Biochemist: The target is the FHA domain-containing protein FhaB from Blastopirellula.

Target sequence: MIATNKQFTLTAAASRKAHVLRLEVIGGELDSQEMSLALPARIGRGDSASLQLKHPLVAEEHCDILVRGDEILVRDLGSENGTFVNRDRIDLAQWAPGQLLTIGDVTFRAIVD

Starting minibinder: MSLEEIVEKLSKEEFKELLEELVKAMKENGLPEEYVEQRGFILKRYIDRGGKKIFVKNFEYLMSYIKKRQ

Predicted complex (target, then binder):
Amino acid sequence: MIATNKQFTLTAAASRKAHVLRLEVIGGELDSQEMSLALPARIGRGDSASLQLKHPLVAEEHCDILVRGDEILVRDLGSENGTFVNRDRIDLAQWAPGQLLTIGDVTFRAIVD
Amino acid sequence: MSLEEIVEKLSKEEFKELLEELVKAMKENGLPEEYVEQRGFILKRYIDRGGKKIFVKNFEYLMSYIKKRQ
Repeated sequence: MIATNKQFTLTAAASRKAHVLRLEVIGGELDSQEMSLALPARIGRGDSASLQLKHPLVAEEHCDILVRGDEILVRDLGSENGTFVNRDRIDLAQWAPGQLLTIGDVTFRAIVD
Repeated sequence: MSLEEIVEKLSKEEFKELLEELVKAMKENGLPEEYVEQRGFILKRYIDRGGKKIFVKNFEYLMSYIKKRQ
């Protein structure tokens, strides 16, 4: 969520405290690598994504990762392949530590902390 | 042959056979067990509940990726 964009709401602004989510990549060339993702974030293949995944099965704007209180939420943005938390295809769901997030052909695990 | 033509020509059983082939190939090429299980479950869902075009796209991508590494 970008502060310079008129589309953001006061609720989004209230949740803008720095929050960094640690992720582990499962599979692919970066298998087992850890990364940090500043939240809120948008994941997608497009150039405007906070985390850009240049994989053909990832939508241009695939999903948002949001913070609500102490919870991490994932919201699918109408992706063709869907967004999955563990085995569940979701529209909006909590992403808890240790759970898998699958986006097209890319899978992440949320790391505790 | 177009993606729609491929989807129209294959039976549900043929899609299941393709999924088994892909899962076997992923295992044989050392992809992580958690990844293989997740992809297998998700792709089977496309066969069972609609999304066979999405299945074909995934199958072609992953098989091509795997074959390039053989």

Structural biologist: Every structure and binding outcome here is a prediction, unsupported by any experiment.

Biochemist: The binder's F41, in helix 3, rests against the target's R87. Assume F41->W is introduced. Is binding predicted to drop?

Structural biologist: No, it's predicted to stay about level. Tryptophan meets the same arginine, so the larger ring seems to add little. We keep the starting design.

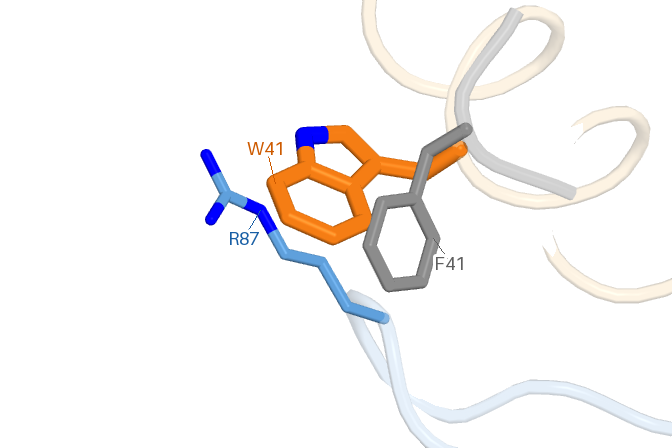
F41->W beside the target's R87, with the old side chain gray, the new one orange and target residues blue. Here and below, any dashes link polar atoms that lie close in one sampled model; the text goes by what most predictions agree on, which may be fewer bonds.

Biochemist: Next is F41->N/I42->F/N58->T/Y65->W. The first three contact the target's R87, F84/T102 and L57/N81 respectively, while Y65 grazes its E29. Is this candidate predicted to bind worse?

Structural biologist: Yes, far worse. It has no reliable placement on the target, so no single mutation can be blamed.

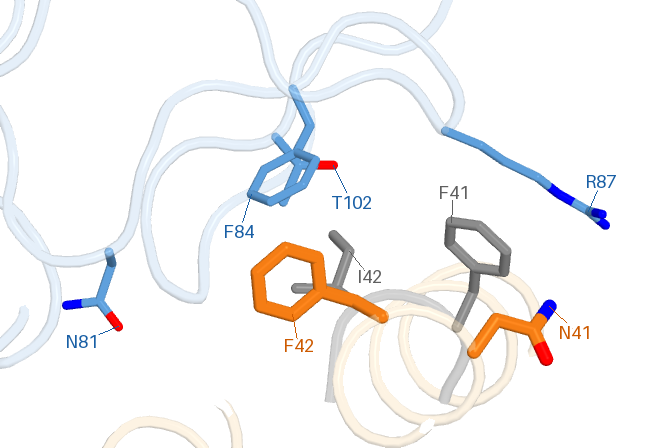
I42->F and F41->N, overlaid on the earlier pose near the target's F84, R87 and T102.

Biochemist: Take Q38->N/R45->F/I54->K/K57->F. Q38 hydrogen-bonds to the target's N86 backbone, R45 meets its R89, and I54 and K57 engage its E80. Does predicted affinity improve?

Structural biologist: No, it's poorer, and the docking is uncertain. Shortening Q38 or giving up K57's salt bridge could contribute.

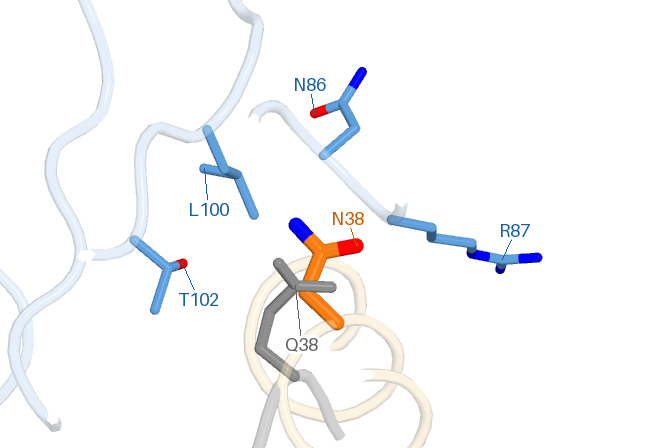
Q38->N near the target's N86 and L100.

Biochemist: The binder's Y61, in helix 4, covers the target's P56 and L57 and hydrogen-bonds to its D105. Would F41->W/Y61->A be expected to bind less well?

Structural biologist: Yes, less well, with no dependable pose. F41->W alone is neutral, so I suspect alanine is too small to cover that patch.

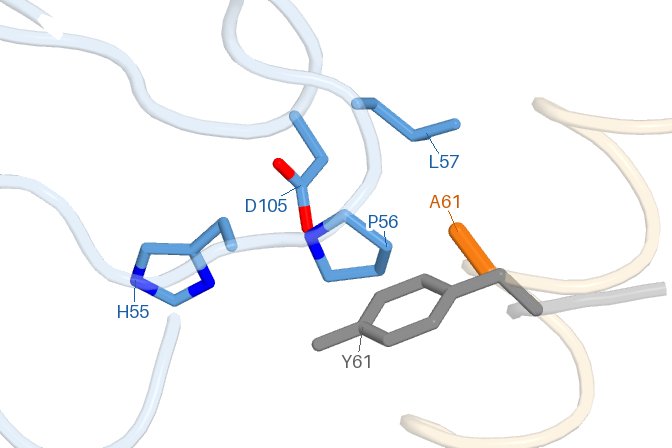
Y61->A, overlaid on the earlier pose beside the target's P56, L57 and D105.

Biochemist: R39->Y/Y61->R changes that tyrosine too, plus an arginine bonded to the target's G104 backbone. Is it predicted to help, hurt or be neutral?

Structural biologist: It hurts badly, leaving the binding mode unresolved. A charge may suit nonpolar P56 and L57 poorly, though Y39 could also be responsible.

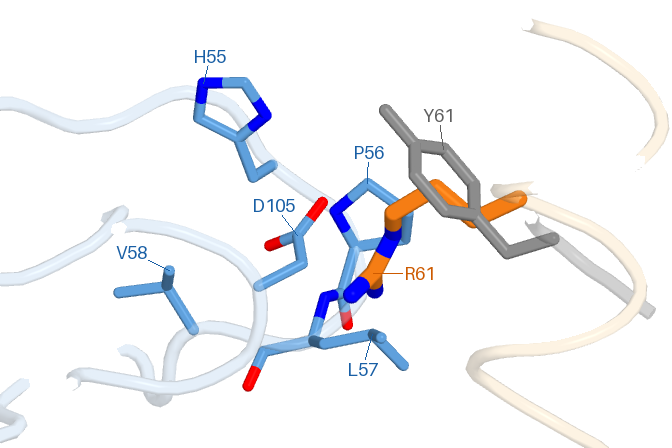
Y61->R, overlaid on the earlier pose near the target's P56, L57 and D105.

Biochemist: In helix 3, R45 lies against the target's R89, and D48 has no steady partner. Is the predicted effect of R45->Y/D48->E positive, negative or null?

Structural biologist: Positive, so this becomes the working design. Y45 reaches the target's F84 as well as R89, while E48 stays uninvolved. Replacing a like-charge pairing with aromatic contact is a plausible reason, though the mutations aren't separated.

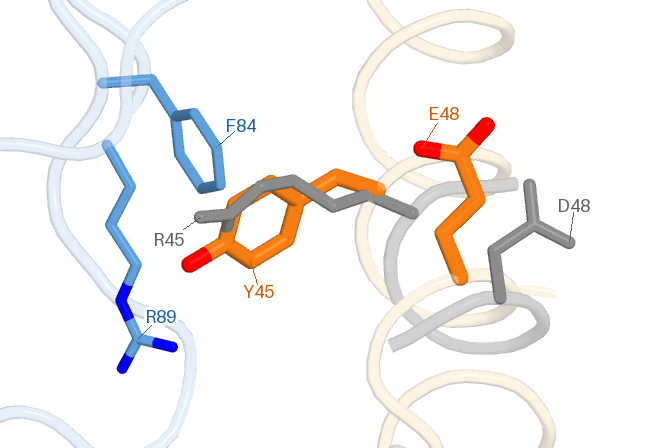
R45->Y and D48->E with the target's F84 and R89.

Biochemist: Assume R39->H/F41->L/I42->V/K57->M. These residues currently meet the target's D105/T107, R87, F84/T102 and L57/E80 respectively. Is binding predicted to drop?

Structural biologist: Yes, it's predicted to drop. H39 lacks the arginine's hydrogen bonds, V42 loses T102, and M57 cannot form the E80 salt bridge. The lost polar contacts may be the cost.

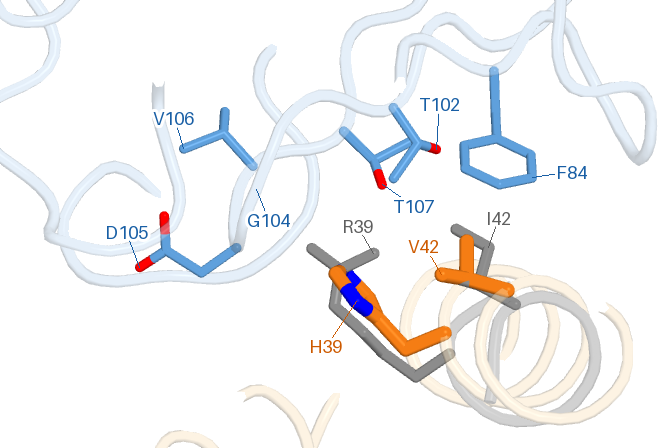
R39->H and I42->V near the target's F84, T102, D105 and T107.

Biochemist: R39 hydrogen-bonds to the target's T107 and D105 backbone. Is R39->Q alone predicted to bind worse?

Structural biologist: No, better, and we carry it forward. Glutamine bonds to the target's G104 backbone, while the binder's Y35 gains contact with T107, and its Y61 and Y65 with E29. The slimmer side chain may let its neighbors settle closer.

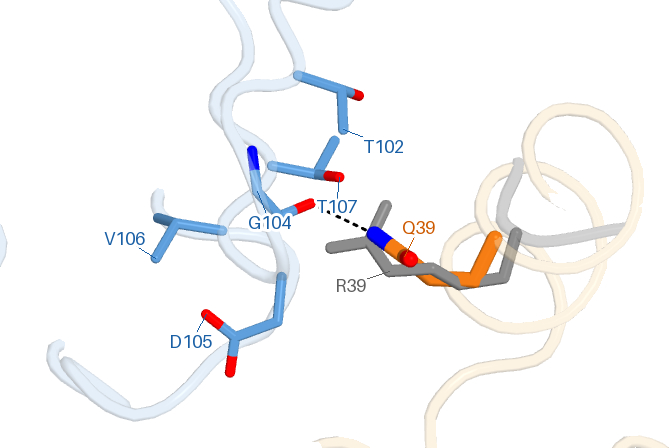
R39->Q beside the target's G104, D105 and T107.

Biochemist: Consider E34->F/Y35->F/Q38->I/Q39->N. E34 pairs with the target's R109, and the others hydrogen-bond to its D105, N86 and G104 backbones. Is predicted affinity better than the working design's?

Structural biologist: No, much poorer, and no convincing complex emerges. Stripping polar groups from positions 34, 35 and 38 probably removes anchors for helix 3.

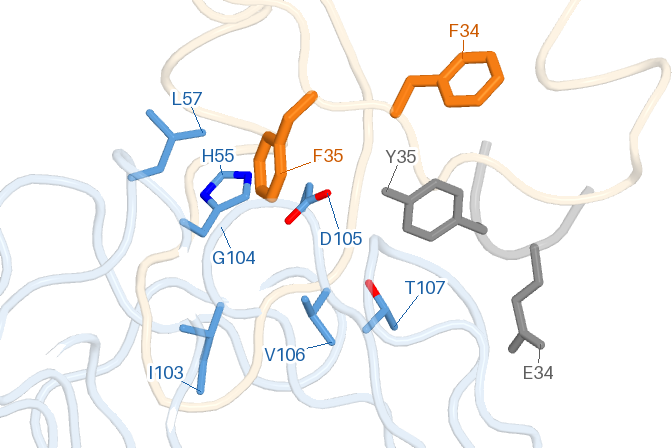
Y35->F and E34->F, overlaid on the earlier pose with the target's G104, D105 and T107.

Biochemist: F41 touches the target's R87, and N58 its L57. Would F41->D/N58->H be expected to bind less well?

Structural biologist: Yes, far less well, although D41 forms a salt bridge with R87. H58 reaches the target's G104, while the binder's E34, Y35 and Y46 lose contacts. The ring may be crowding the interface.

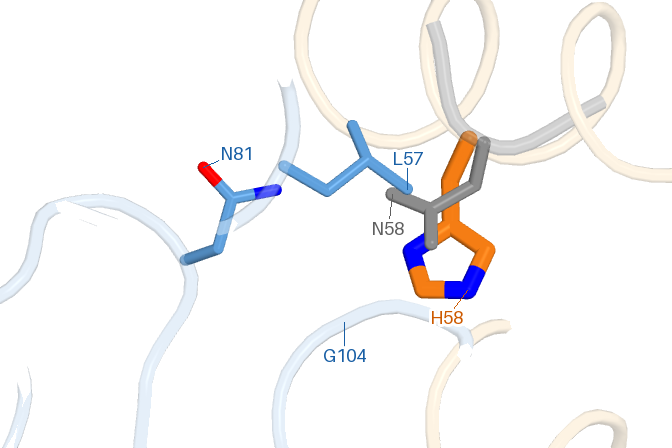
N58->H among the target's L57, N81 and G104.

Biochemist: I42 sits on the target's F84 and T102, and the loop residue G51 has no regular contact. How does I42->V/G51->E rate in the predictions?

Structural biologist: It helps, and becomes the working design. V42 retains only F84, E51 finds no steady partner, and the binder's P32 regains the target's G27 while Y35 and Y46 shed contacts. These changes don't explain the gain.

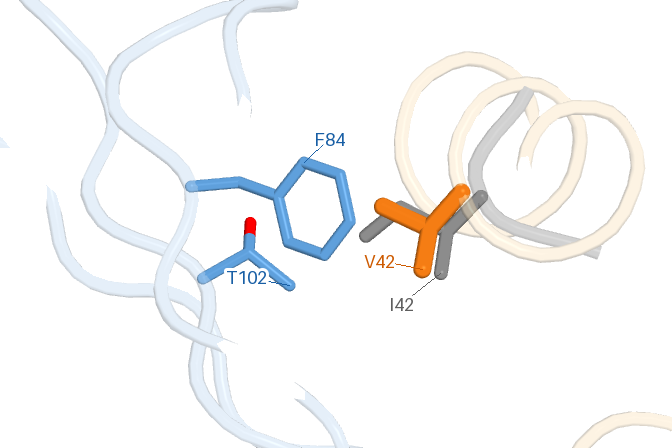
I42->V with the target's F84 and T102.

Biochemist: Now Q39->Y/V42->P/K57->F/Y65->Q. V42 touches the target's F84, K57 pairs with its E80, and the other two only brush the surface. Which way does predicted affinity go?

Structural biologist: The effect is strongly negative, and the pose is uncertain. Proline could disrupt helix 3, but it is one suspect among four.

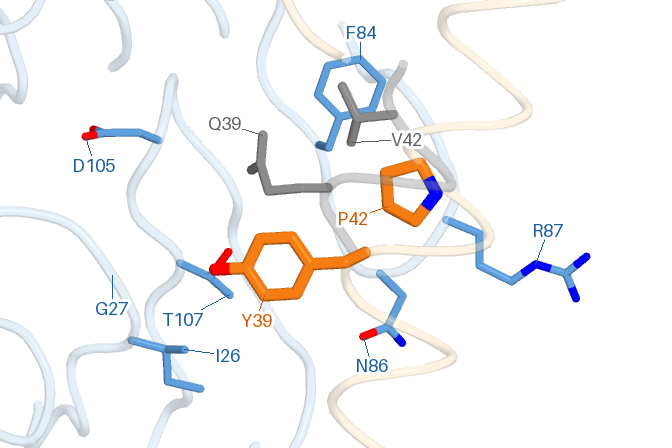
Q39->Y and V42->P near the target's F84, D105 and T107.

Biochemist: N58, in helix 4, touches the target's L57 and hydrogen-bonds to its N81. With N58->F, is binding predicted to drop?

Structural biologist: Yes, sharply. Phenylalanine touches L57, N81 and G104 but cannot make that bond, and the binder's I54 leaves the target's E80. This spot seems to need asparagine's compact amide.

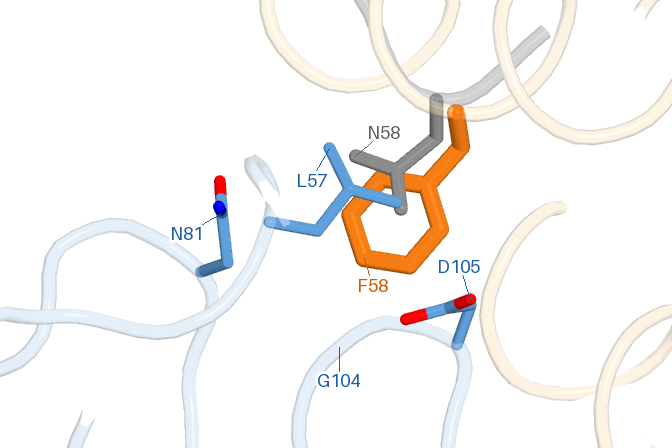
N58->F among the target's L57, N81 and G104.

Biochemist: I54 leans on the target's E80, and Y61 still spans its P56, L57 and D105. Is I54->G/Y61->F predicted to bind worse?

Structural biologist: Yes, far worse, with no trustworthy placement. Glycine removes a contact and may loosen helix 4, and the missing tyrosine hydroxyl can't be judged separately.

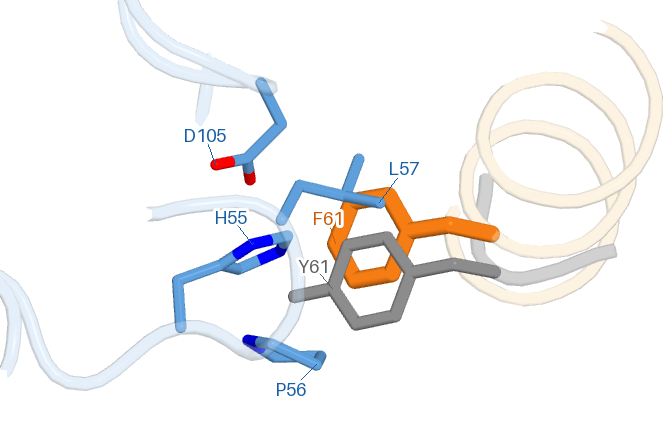
Y61->F beside the target's P56, L57 and D105.

Biochemist: What about E34->R/F41->R/V42->T/Y65->R? The first three meet the target's R109/L100, R87 and F84, and Y65 skims its G28 and E29. Does predicted affinity improve?

Structural biologist: No, it's much poorer. R34 and R65 form salt bridges with the target's E24 and D105, but R34 also sits near its R109, and R41 against its R87. Repulsion may outweigh the new pairs.

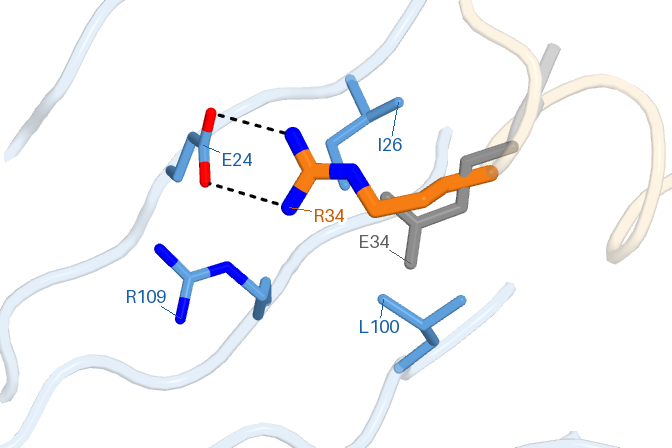
E34->R with the target's E24, I26 and R109.

Biochemist: Q38 touches the target's L100 and bonds to its T102 and N86 backbone, while I54 contacts its E80. Would Q38->R/I54->Q be expected to bind less well?

Structural biologist: Yes, far less well. R38 keeps those partners, but Q54 hardly reaches E80, and the binder's Y35 trades the target's D105 backbone for its side chain. Lost packing at 54 or arginine's bulk and charge could be responsible.

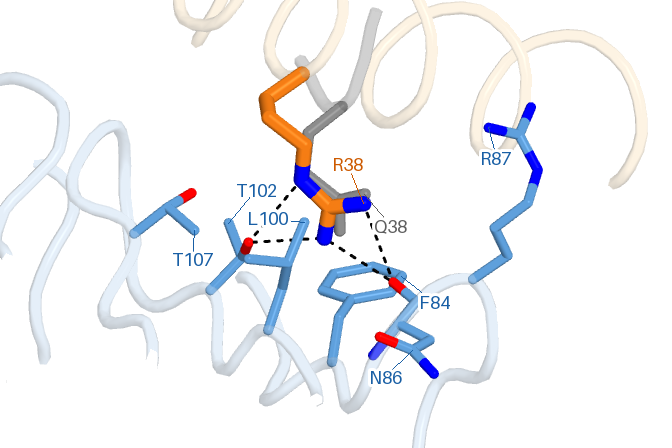
Q38->R near the target's N86, L100 and T102.

Biochemist: Rate F41->N/L43->M/Y61->V/L62->F. F41 meets the target's R87, Y61 its P56, L57 and D105, L62 grazes D105, and L43 has no steady contact.

Structural biologist: It's predicted to help, and we adopt it. N41 keeps R87, M43 remains uninvolved, and V61 covers the same patch without the hydrogen bond. F62 now lies against D105, and the binder's Y35 gains the target's G28, D105 and T107. Valine with a neighboring ring may fit more snugly, though no mutation is isolated.

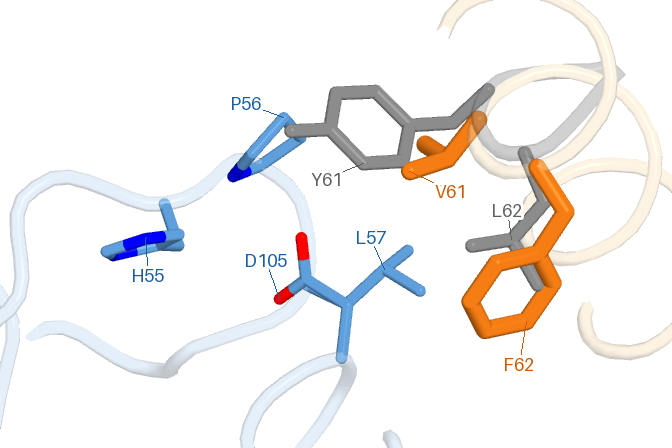
Y61->V and L62->F beside the target's P56, L57 and D105.

Biochemist: In V42->W/Y45->W/Y46->L/Y65->N, the first three old residues surround the target's F84, with Y46 bonded to its N81 backbone, and Y65 bonds to its D105. What is the predicted effect?

Structural biologist: Strongly negative, with the docking unresolved. Tryptophans may overcrowd F84, and the tyrosine hydrogen bonds are sacrificed too.

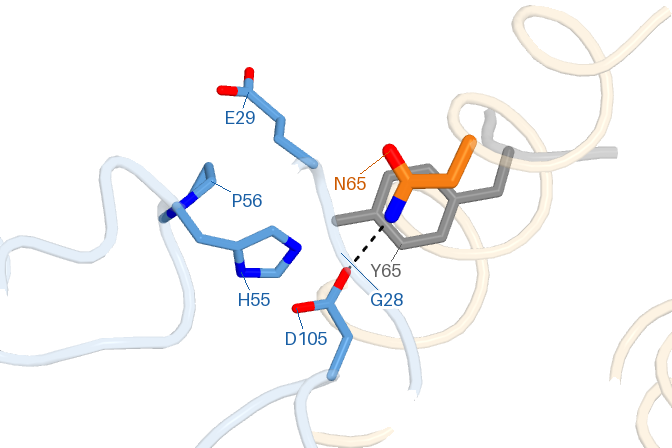
Y65->N near the target's E29 and D105.

Biochemist: Which design comes out on top?

Structural biologist: The one accumulating R45->Y/D48->E, R39->Q, I42->V/G51->E and F41->N/L43->M/Y61->V/L62->F. It is predicted to bind far better than the start, with a confidently modelled interface.

Final sequence: MSLEEIVEKLSKEEFKELLEELVKAMKENGLPEEYVEQQGNVMKYYIERGEKKIFVKNFEVFMSYIKKRQ

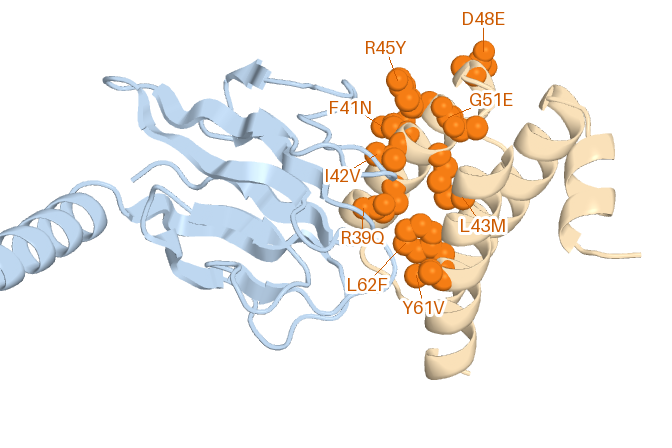
The final complex, with the target pale blue, the binder pale orange and changed side chains as orange spheres.

Biochemist: So what does this target want from a binder?

Structural biologist: The predictions favor polar anchors around a nonpolar center. On helix 3, that means an acid at 34 for the target's R109, and Y35, Q38 and Q39 bonding to its D105, N86 and G104 backbones. A modest aliphatic residue at 42 and tyrosines at 45 and 46 enclose its F84. Position 41 need not be aromatic.

On helix 4, they favor I54 against the target's E80, N58 bonded to its N81, nonpolar cover for its P56 and L57 from position 61, and F62 and Y65 against its D105. Every candidate replacing the binder's K57 fares worse, though always alongside other mutations.

They disfavor rings at 58 and, less certainly, bulk or proline at 42 and positive charges facing the target's arginines. Only Q39's benefit and F58's harm are isolated, and a new salt bridge is no guarantee of better predicted binding.